Side-chain replacements in a minibinder against a DUF86 domain-containing protein

Target sequence: MVDKELLSRKISQLREYLVALQNADDITWNKYEEDYRTRAFVERYLQLCIEKVIDIGNHFISFHRWREPDGYRDLFHVLHENGIIPEEHLKTFQNMVSFRNLLVHRYEKTDNEVIFDIFKRRLSDFDLFIILVTEWIKIRGNTRA

Starting sequence of the 80-residue binder: KKPLTPEQKKEVLRVFRRFIRLFYLSADEGSPISEEDLEELEKSLESLLKVLEKAKPTEEVKDFKMDAKDNLKEVREKRQ

A model of the two together, with the target as the first chain:
């Protein structure tokens, strides 16, 4: 059984971070490259989104006592094994973890093109995760409370 | 064992950026990854793992090793 109130708050937090990024879709490469505040916003909120995805995944695993993952990529295997993530989307979320490591472990002001490109082209991956999780809850929540 | 040098960390991040460009950003645009790019990336990841195995096993190094191993597996699968 999933704690609906706690999980709902986590999903709302992810959506809040995601909407903030989506509302900033007017940020250009030139602005991103030249404005520290713009970079700080995009990078922090991308990190918050990814960390919340991981947080939600760990919540499911802990609450249902599913198989304990070997690292973050395996976390998404566990979610797949239990019907949350379809096979065709598994690599998308695993590659999101690889991107998280780039964000966390940056050495300096490196080539920011990858971060900007993900901001412009991959925000829908977070929408997809929210959809997959909420559909899974709906099916199980209607039968389990 | 010694901590990663700044130069070694820069190389780790360069290879990870390359992986993300090829496997996360470009995969959905319908452009196949060239065999030359896959071979280069495979060699780079193998070289990174040798460096990471010799480095002091900080949490950062453990994270890098896990990600590099997973990325290498995915590159090798793509080449099959």
């Amino acid at each position: 059984m999933v704690d609906k109130e706690l999980l709902s708050r986590k999903i709302s937090q992810l959506r809040e971070y995601l909407v903030a990024l989506q509302n900033a879709d007017d940020i250009t490469w030139n602005k991103y490259e030249e404005d520290y505040r713009t970079r700080a916003f995009v990078e922090r909120y991308l990190q918050l989104c990814i960390e919340k995805v991981i947080d939600i995944g760990n919540h499911f695993i802990s609450f249902h006592r599913w198989r304990e993952p070997d690292g973050y990529r395996d976390l998404f295997h566990v979610l797949h094994e239990n019907g949350i993530i379809p096979e065709e989307h598994l690599k998308t979320f695993q590659n999101m973890v690889s991107f998280r490591n780039l964000l966390v472990h940056r050495y300096e002001k490196t080539d920011n093109e990858v971060i900007f490109d993900i901001f412009k082209r991959r925000l829908s991956d977070f929408d997809l995760f929210i959809i997959l999780v909420t559909e899974w809850i709906k099916i199980r929540g209607n039968t389990r409370a | 064992k010694k901590p990663l040098t700044p130069e070694q960390k820069k190389e780790v991040l360069r290879v990870f950026r390359r992986f993300i460009r090829l496997f996360y950003l470009s995969a959905d645009e319908g452009s196949p990854i060239s065999e030359e790019d896959l071979e280069e990336l495979e060699k780079s990841l193998e070289s990174l793992l040798k460096v990471l195995e010799k480095a002091k096993p900080t949490e950062e190094v453990k994270d890098f090793k896990m990600d590099a191993k997973d990325n290498l597996k995915e590159v090798r699968e793509k080449r099959q």

The binder's first and third helices meet a largely helical site on the target. The site combines nonpolar side chains (Phe99, Leu102, Val114, Ile118), polar ones (Asn95, Ser98, Asn101, His105) and charged ones (Arg73, Arg100, Asp117, Arg121, Arg122). All structures and outcomes here are computed predictions, untested by experiment. Each mutant carries one replacement and is compared with the parent sequence, meaning the best design up to that point.

Mutant 1. Changing Leu25 to Glu in the first helix makes the modelled interaction much weaker. Leucine lies against the target's Asp117, Ile118 and Arg121 and forms a backbone hydrogen bond with Arg121. Glutamate keeps only the Asp117 contact, so it probably pays both for lost nonpolar packing and for bringing negative charges together.

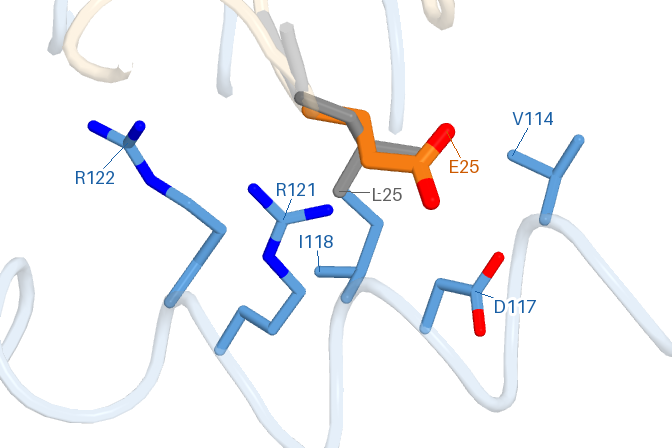
Leu25 to Glu near the target's Asp117, Ile118 and Arg121, with the old side chain gray, the new one orange and target residues blue. These views use one predicted model apiece and draw its polar contacts as dashes; the text goes by what most predictions agree on, which may be fewer bonds.

Mutant 2. With Phe19 to Tyr, also in the first helix, predicted affinity is about the same. Phenylalanine only grazes the target's Asn95 and Ser98. Tyrosine gains a hydrogen bond to Asn95, which may do no more than replace bonds to water. The parent sequence stays.

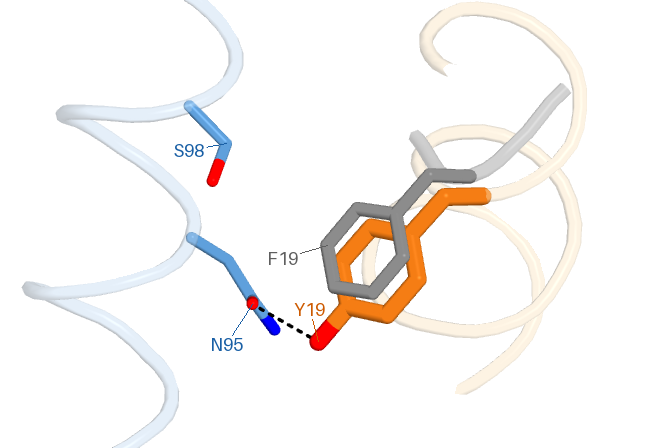
Phe19 to Tyr beside the target's Asn95 and Ser98.

Mutant 3. Glu60 to Leu, in the third helix, is predicted to improve binding. Glutamate both touches and hydrogen bonds to the target's His105, whereas leucine simply rests against it. Elsewhere, the binder's Asp63 gains a salt bridge to the target's Arg100, and Phe19 settles against Asn95 and Ser98. A nonpolar neighbor may suit the histidine ring, though these indirect gains could matter too. This mutant becomes the parent sequence.

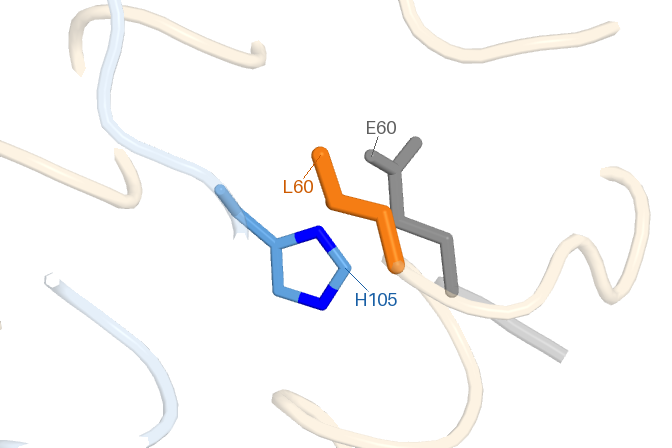
Glu60 to Leu next to the target's His105.

Mutant 4. Predicted affinity decreases when Phe23, in the first helix, is changed to Leu. The backbone hydrogen bond with the target's Asn95 disappears, and leucine hardly reaches that residue. The larger aromatic side chain may help hold this part of the helix in position.

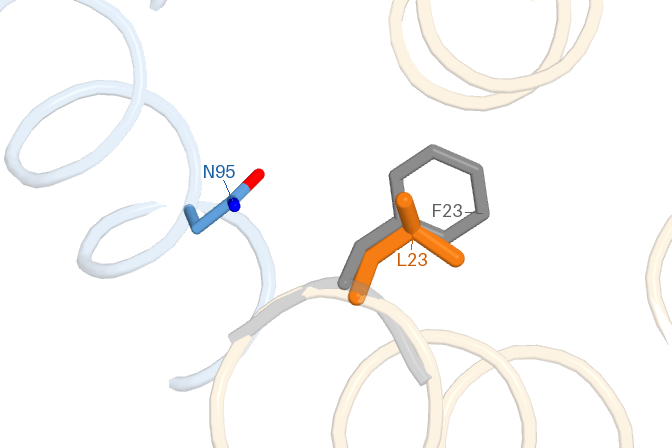
Phe23 to Leu near the target's Asn95.

Mutant 5. Asp67 to Asn, in the third helix, is expected to reduce affinity. Aspartate forms a salt bridge with the target's Arg73 and hydrogen bonds to Ser98 and Asn101. Asparagine is similar in size but neutral, and merely touches Asn101. The binder's Asp63 also loses its bridge to Arg100. The charge seems to help organize this polar network.

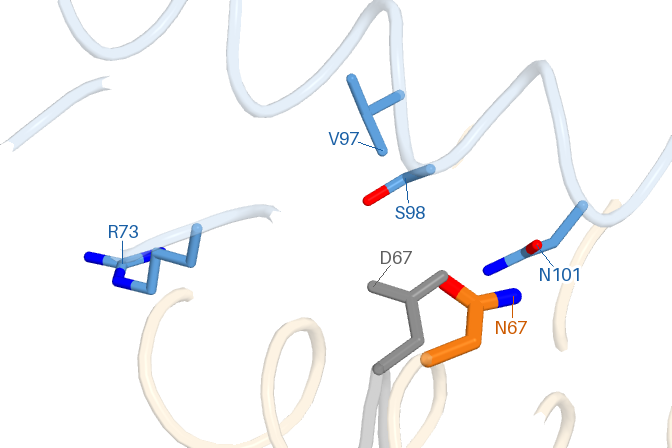
Asp67 to Asn among the target's Arg73, Ser98 and Asn101.

Mutant 6. The replacement of Asp63 with Ser, one turn earlier in that helix, is predicted to impair binding severely. Aspartate pairs with the target's Arg100 while touching and hydrogen bonding to His105. Serine retains only the hydrogen bond, which suggests that a small polar group cannot stand in for the carboxylate's charge and reach.

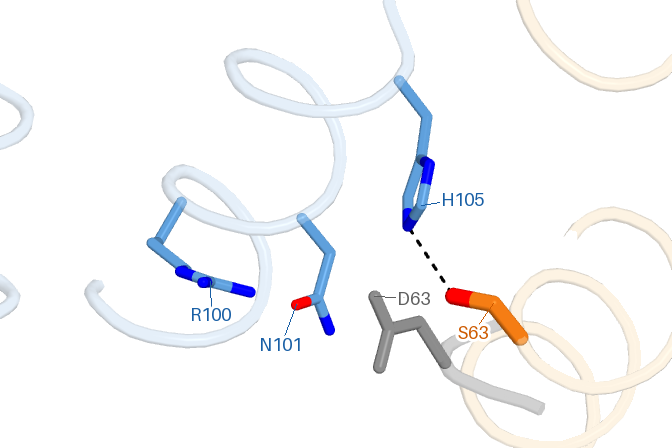
Asp63 to Ser near the target's Arg100, Asn101 and His105.

Mutant 7. Next door, Phe64 to Asn causes a large decrease in predicted affinity. The phenyl ring covers the target's Asn101 and His105, while asparagine scarcely meets His105. The bridge from the binder's Asp63 to Arg100 is lost as well. Even these polar target residues appear to favor a broad nonpolar surface against them.

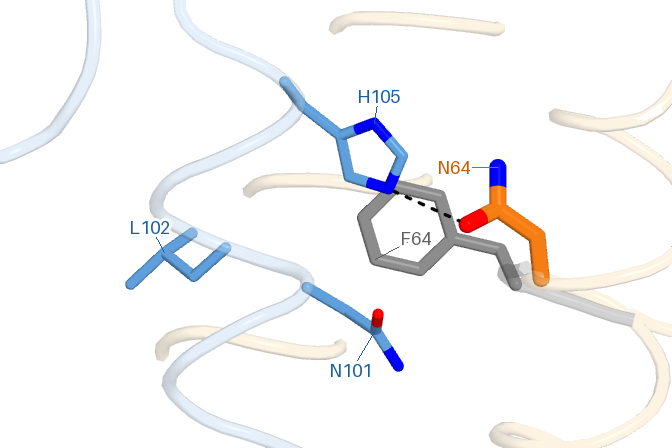
Phe64 to Asn facing the target's Asn101, Leu102 and His105.

Mutant 8. The modelled interaction gets weaker with Asp67 to Glu. Glutamate preserves the charge and the hydrogen bonds to the target's Ser98 and Asn101, but the Arg73 salt bridge is gone. Its extra methylene group probably makes it hard to satisfy all these partners at once.

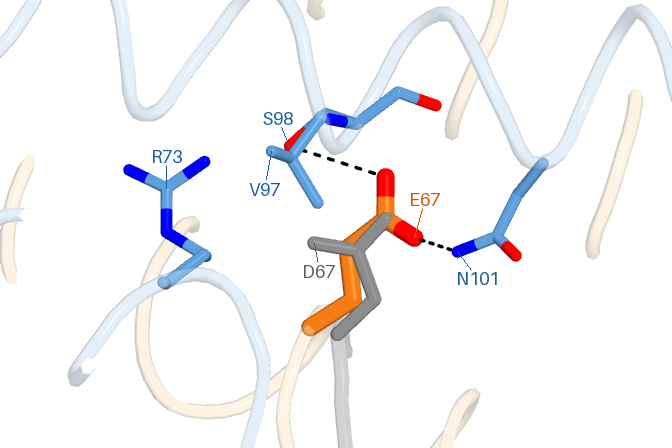
Asp67 to Glu with the target's Arg73, Ser98 and Asn101.

Mutant 9. Changing Ile20 to Val in the first helix increases predicted affinity. Both side chains nestle against the target's Ser98, Phe99 and Leu102. Elsewhere, the binder's Phe16 now reaches Leu102 and its Glu74 hydrogen bonds to Asn95. Trimming a methyl group may let the helices seat more comfortably. Val20 joins Leu60 in the parent sequence.

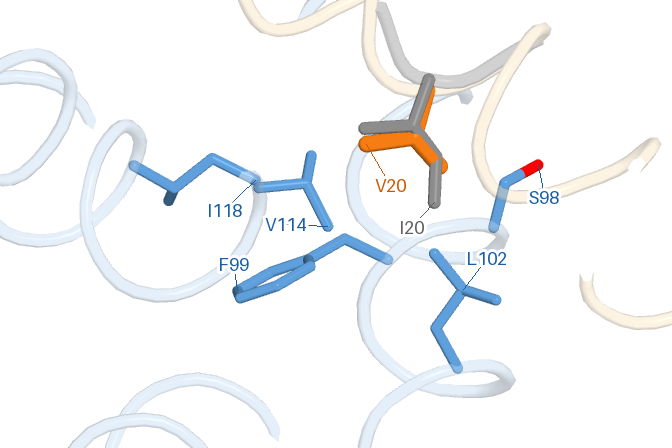
Ile20 to Val against the target's Ser98, Phe99 and Leu102.

Mutant 10. On this new parent sequence, Asp67 to Glu is again expected to reduce affinity. This time glutamate keeps the salt bridge to the target's Arg73 and the hydrogen bond to Ser98, and touches Val97, but gives up the bond to Asn101. In both settings the longer side chain drops a partner, pointing to a need for the right length as well as the right charge.

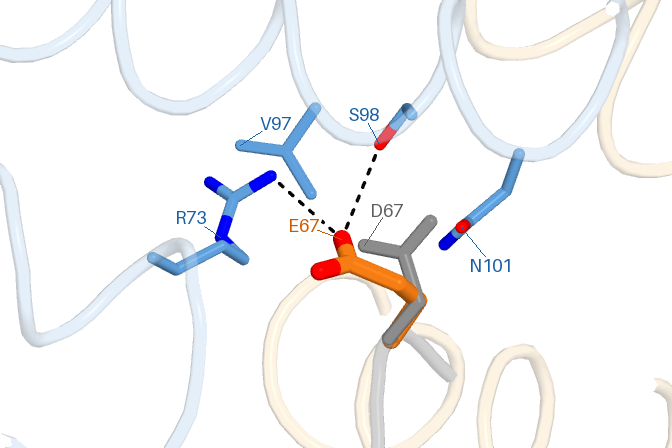
Asp67 to Glu amid the target's Arg73, Val97, Ser98 and Asn101.

Mutant 11. Val20 to Asn makes the modelled interaction far weaker. Asparagine still touches the target's Phe99 and hydrogen bonds to its backbone, but loses valine's contacts with Ser98 and Leu102. The new bond is probably poor compensation for placing an amide in a largely nonpolar patch.

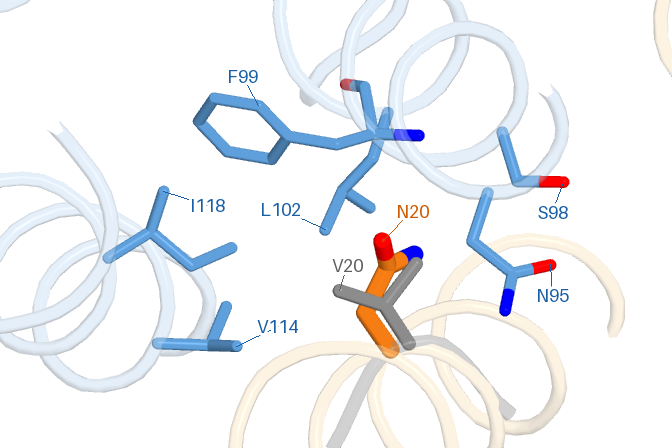
Val20 to Asn near the target's Ser98, Phe99 and Leu102.

Mutant 12. Predicted affinity decreases sharply with Leu25 to Trp. Tryptophan contacts the same target residues as leucine, Asp117, Ile118 and Arg121, exchanging the backbone hydrogen bond with Arg121 for a bond to the backbone of Asp117. Farther away, the binder's Lys10 loses a salt bridge to Glu108 and its Arg17 leaves Thr110. The local contacts hardly explain so large a drop, but the bulky ring may displace the helix.

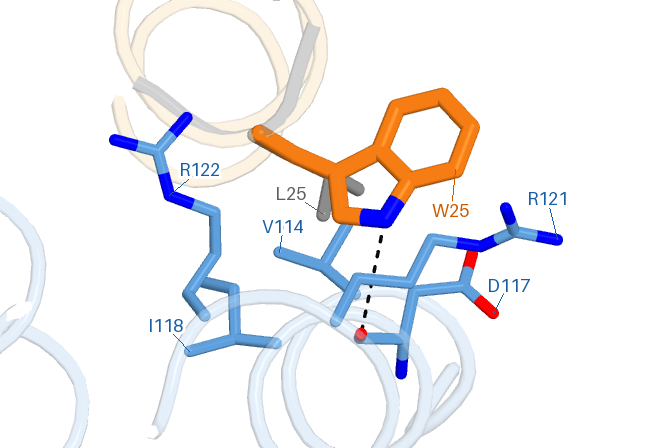
Leu25 to Trp beside the target's Asp117, Ile118 and Arg121.

Mutant 13. Phe19 to Leu is expected to enhance affinity. Phenylalanine leans on the target's Asn95 and Ser98, whereas leucine only brushes Ser98, so contacts at this position do not explain the gain. Elsewhere, the binder's Glu74 forms a salt bridge with Lys91, Asp28 closes on Arg122 and Asp63 on Asn101, although some packing with Leu102 and Val114 is lost. Removing the ring may allow a favorable adjustment. Leu19 is carried forward in the parent sequence.

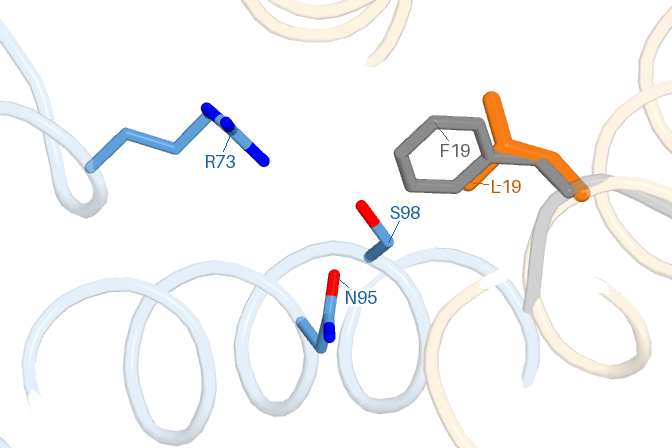
Phe19 to Leu near the target's Asn95 and Ser98.

Mutant 14. Repeated with Leu19 and Val20 in place, Asp67 to Asn is predicted to impair binding. Asparagine holds on to the target's Ser98 but loses the Arg73 salt bridge and the Asn101 hydrogen bond. The binder's Lys78 also approaches the like-charged Lys91 of the target. As before, a neutral amide seems unable to do the work of aspartate.

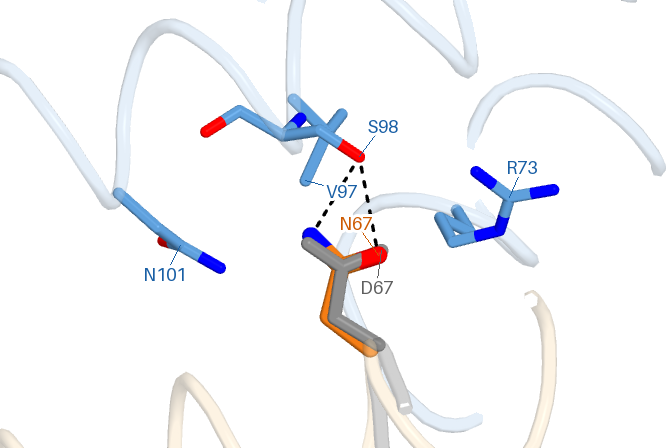
Asp67 to Asn with the target's Arg73, Ser98 and Asn101 around it.

Mutant 15. Asp70 to Trp, in the third helix, leaves the modelled interaction essentially unchanged. Aspartate's salt bridge to the target's Arg73 gives way to tryptophan lying against Arg73 and His77. The added packing may offset the lost charge pair. Asp70 is retained.

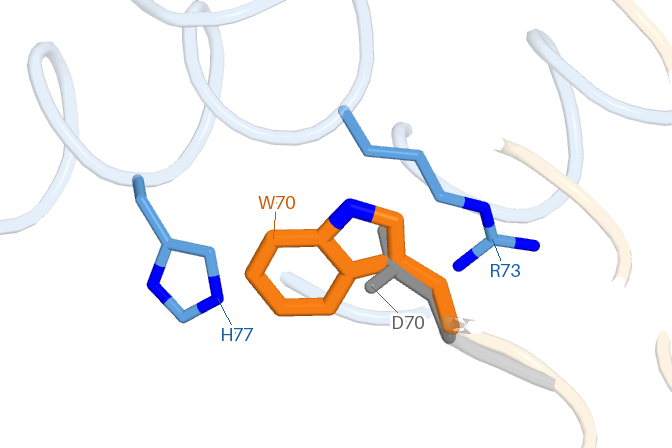
Asp70 to Trp next to the target's Arg73 and His77.

Mutant 16. Lys10 to Arg, early in the first helix, has little effect on predicted affinity. Either long, positive side chain rests against Tyr107 in a target loop, and arginine adds no new partner. The parent sequence keeps Lys10.

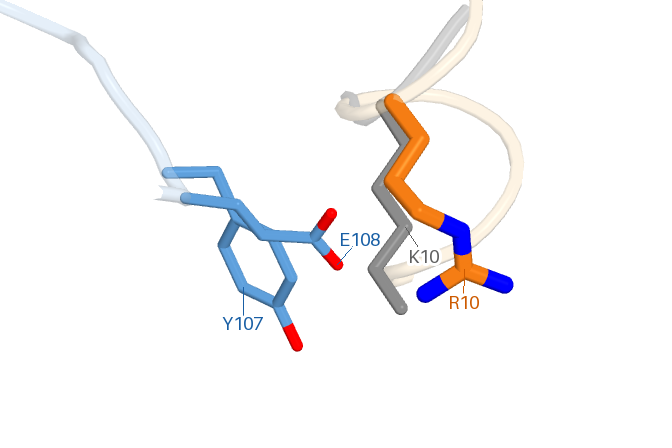
Lys10 to Arg near the target's Tyr107 and Glu108.

Mutant 17. Replacing Tyr24 with Leu in the first helix weakens the modelled interaction. Tyrosine spans the target's Asn95, Met96, Phe99, Ile118, Arg122 and Asp125, and hydrogen bonds to Asp125. Leucine keeps Asn95, Ile118 and a backbone hydrogen bond with Arg122, but loses the rest, and the binder's Phe23 loses its bond with Asn95. This pocket apparently suits a long aromatic side chain with a polar tip.

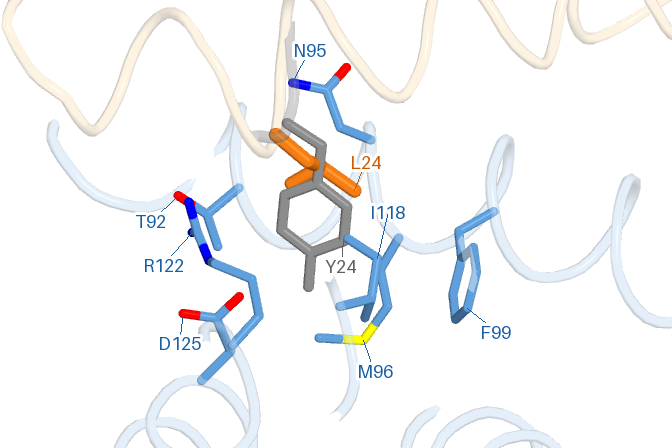
Tyr24 to Leu among the target's Asn95, Met96, Phe99, Ile118, Arg122 and Asp125.

Mutant 18. Arg18 to Glu, a charge reversal in the first helix, is predicted to leave binding much as it was. Neither side chain makes lasting contact with the target, which probably explains the tolerance, even though the binder's Arg21 loses a salt bridge to Asp117. The replacement is not adopted.

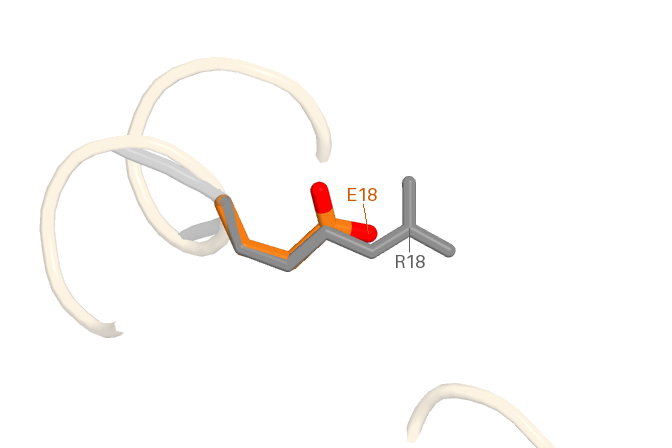
Arg18 to Glu, with no target residue close enough to be drawn.

The best design overall is mutant 13, which combines Glu60 to Leu, Ile20 to Val and Phe19 to Leu. Its predicted affinity is far higher than that of the starting binder, and its interface is modelled with confidence.

Final sequence: KKPLTPEQKKEVLRVFRRLVRLFYLSADEGSPISEEDLEELEKSLESLLKVLEKAKPTELVKDFKMDAKDNLKEVREKRQ

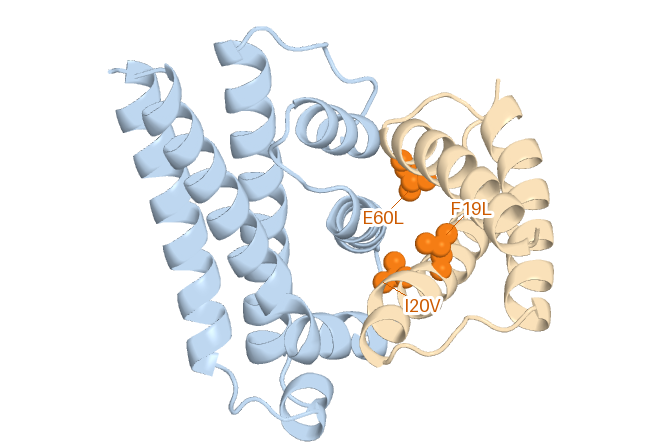
The final complex, with the target pale blue, the binder pale orange and the side chains that differ from the start shown as orange spheres.

On the binder's first helix, the predictions favor nonpolar side chains of well-matched size. Position 20 does best with a compact valine against the target's Phe99, position 24 with tyrosine reaching to Asp125, and position 25 with leucine against Ile118 and Arg121. Phenylalanine is preferred to leucine at position 23, and the reverse holds at 19. The binder's Asp28 and Glu29 pair with the target's Arg122 and Arg121, though neither was varied.

On the third helix, the predictions favor Leu60 and Phe64 against the target's His105, with Asp63 paired to Arg100 and Asp67 linking Arg73, Ser98 and Asn101. Positions 10, 18 and 70 tolerate the replacements tried. The changes to avoid, by these predictions, are polar side chains at 20 or 64, negative charge or a bulky ring at 25, loss of the ring at 23 or 24, loss of the charge at 63 or 67, and extra length at 67.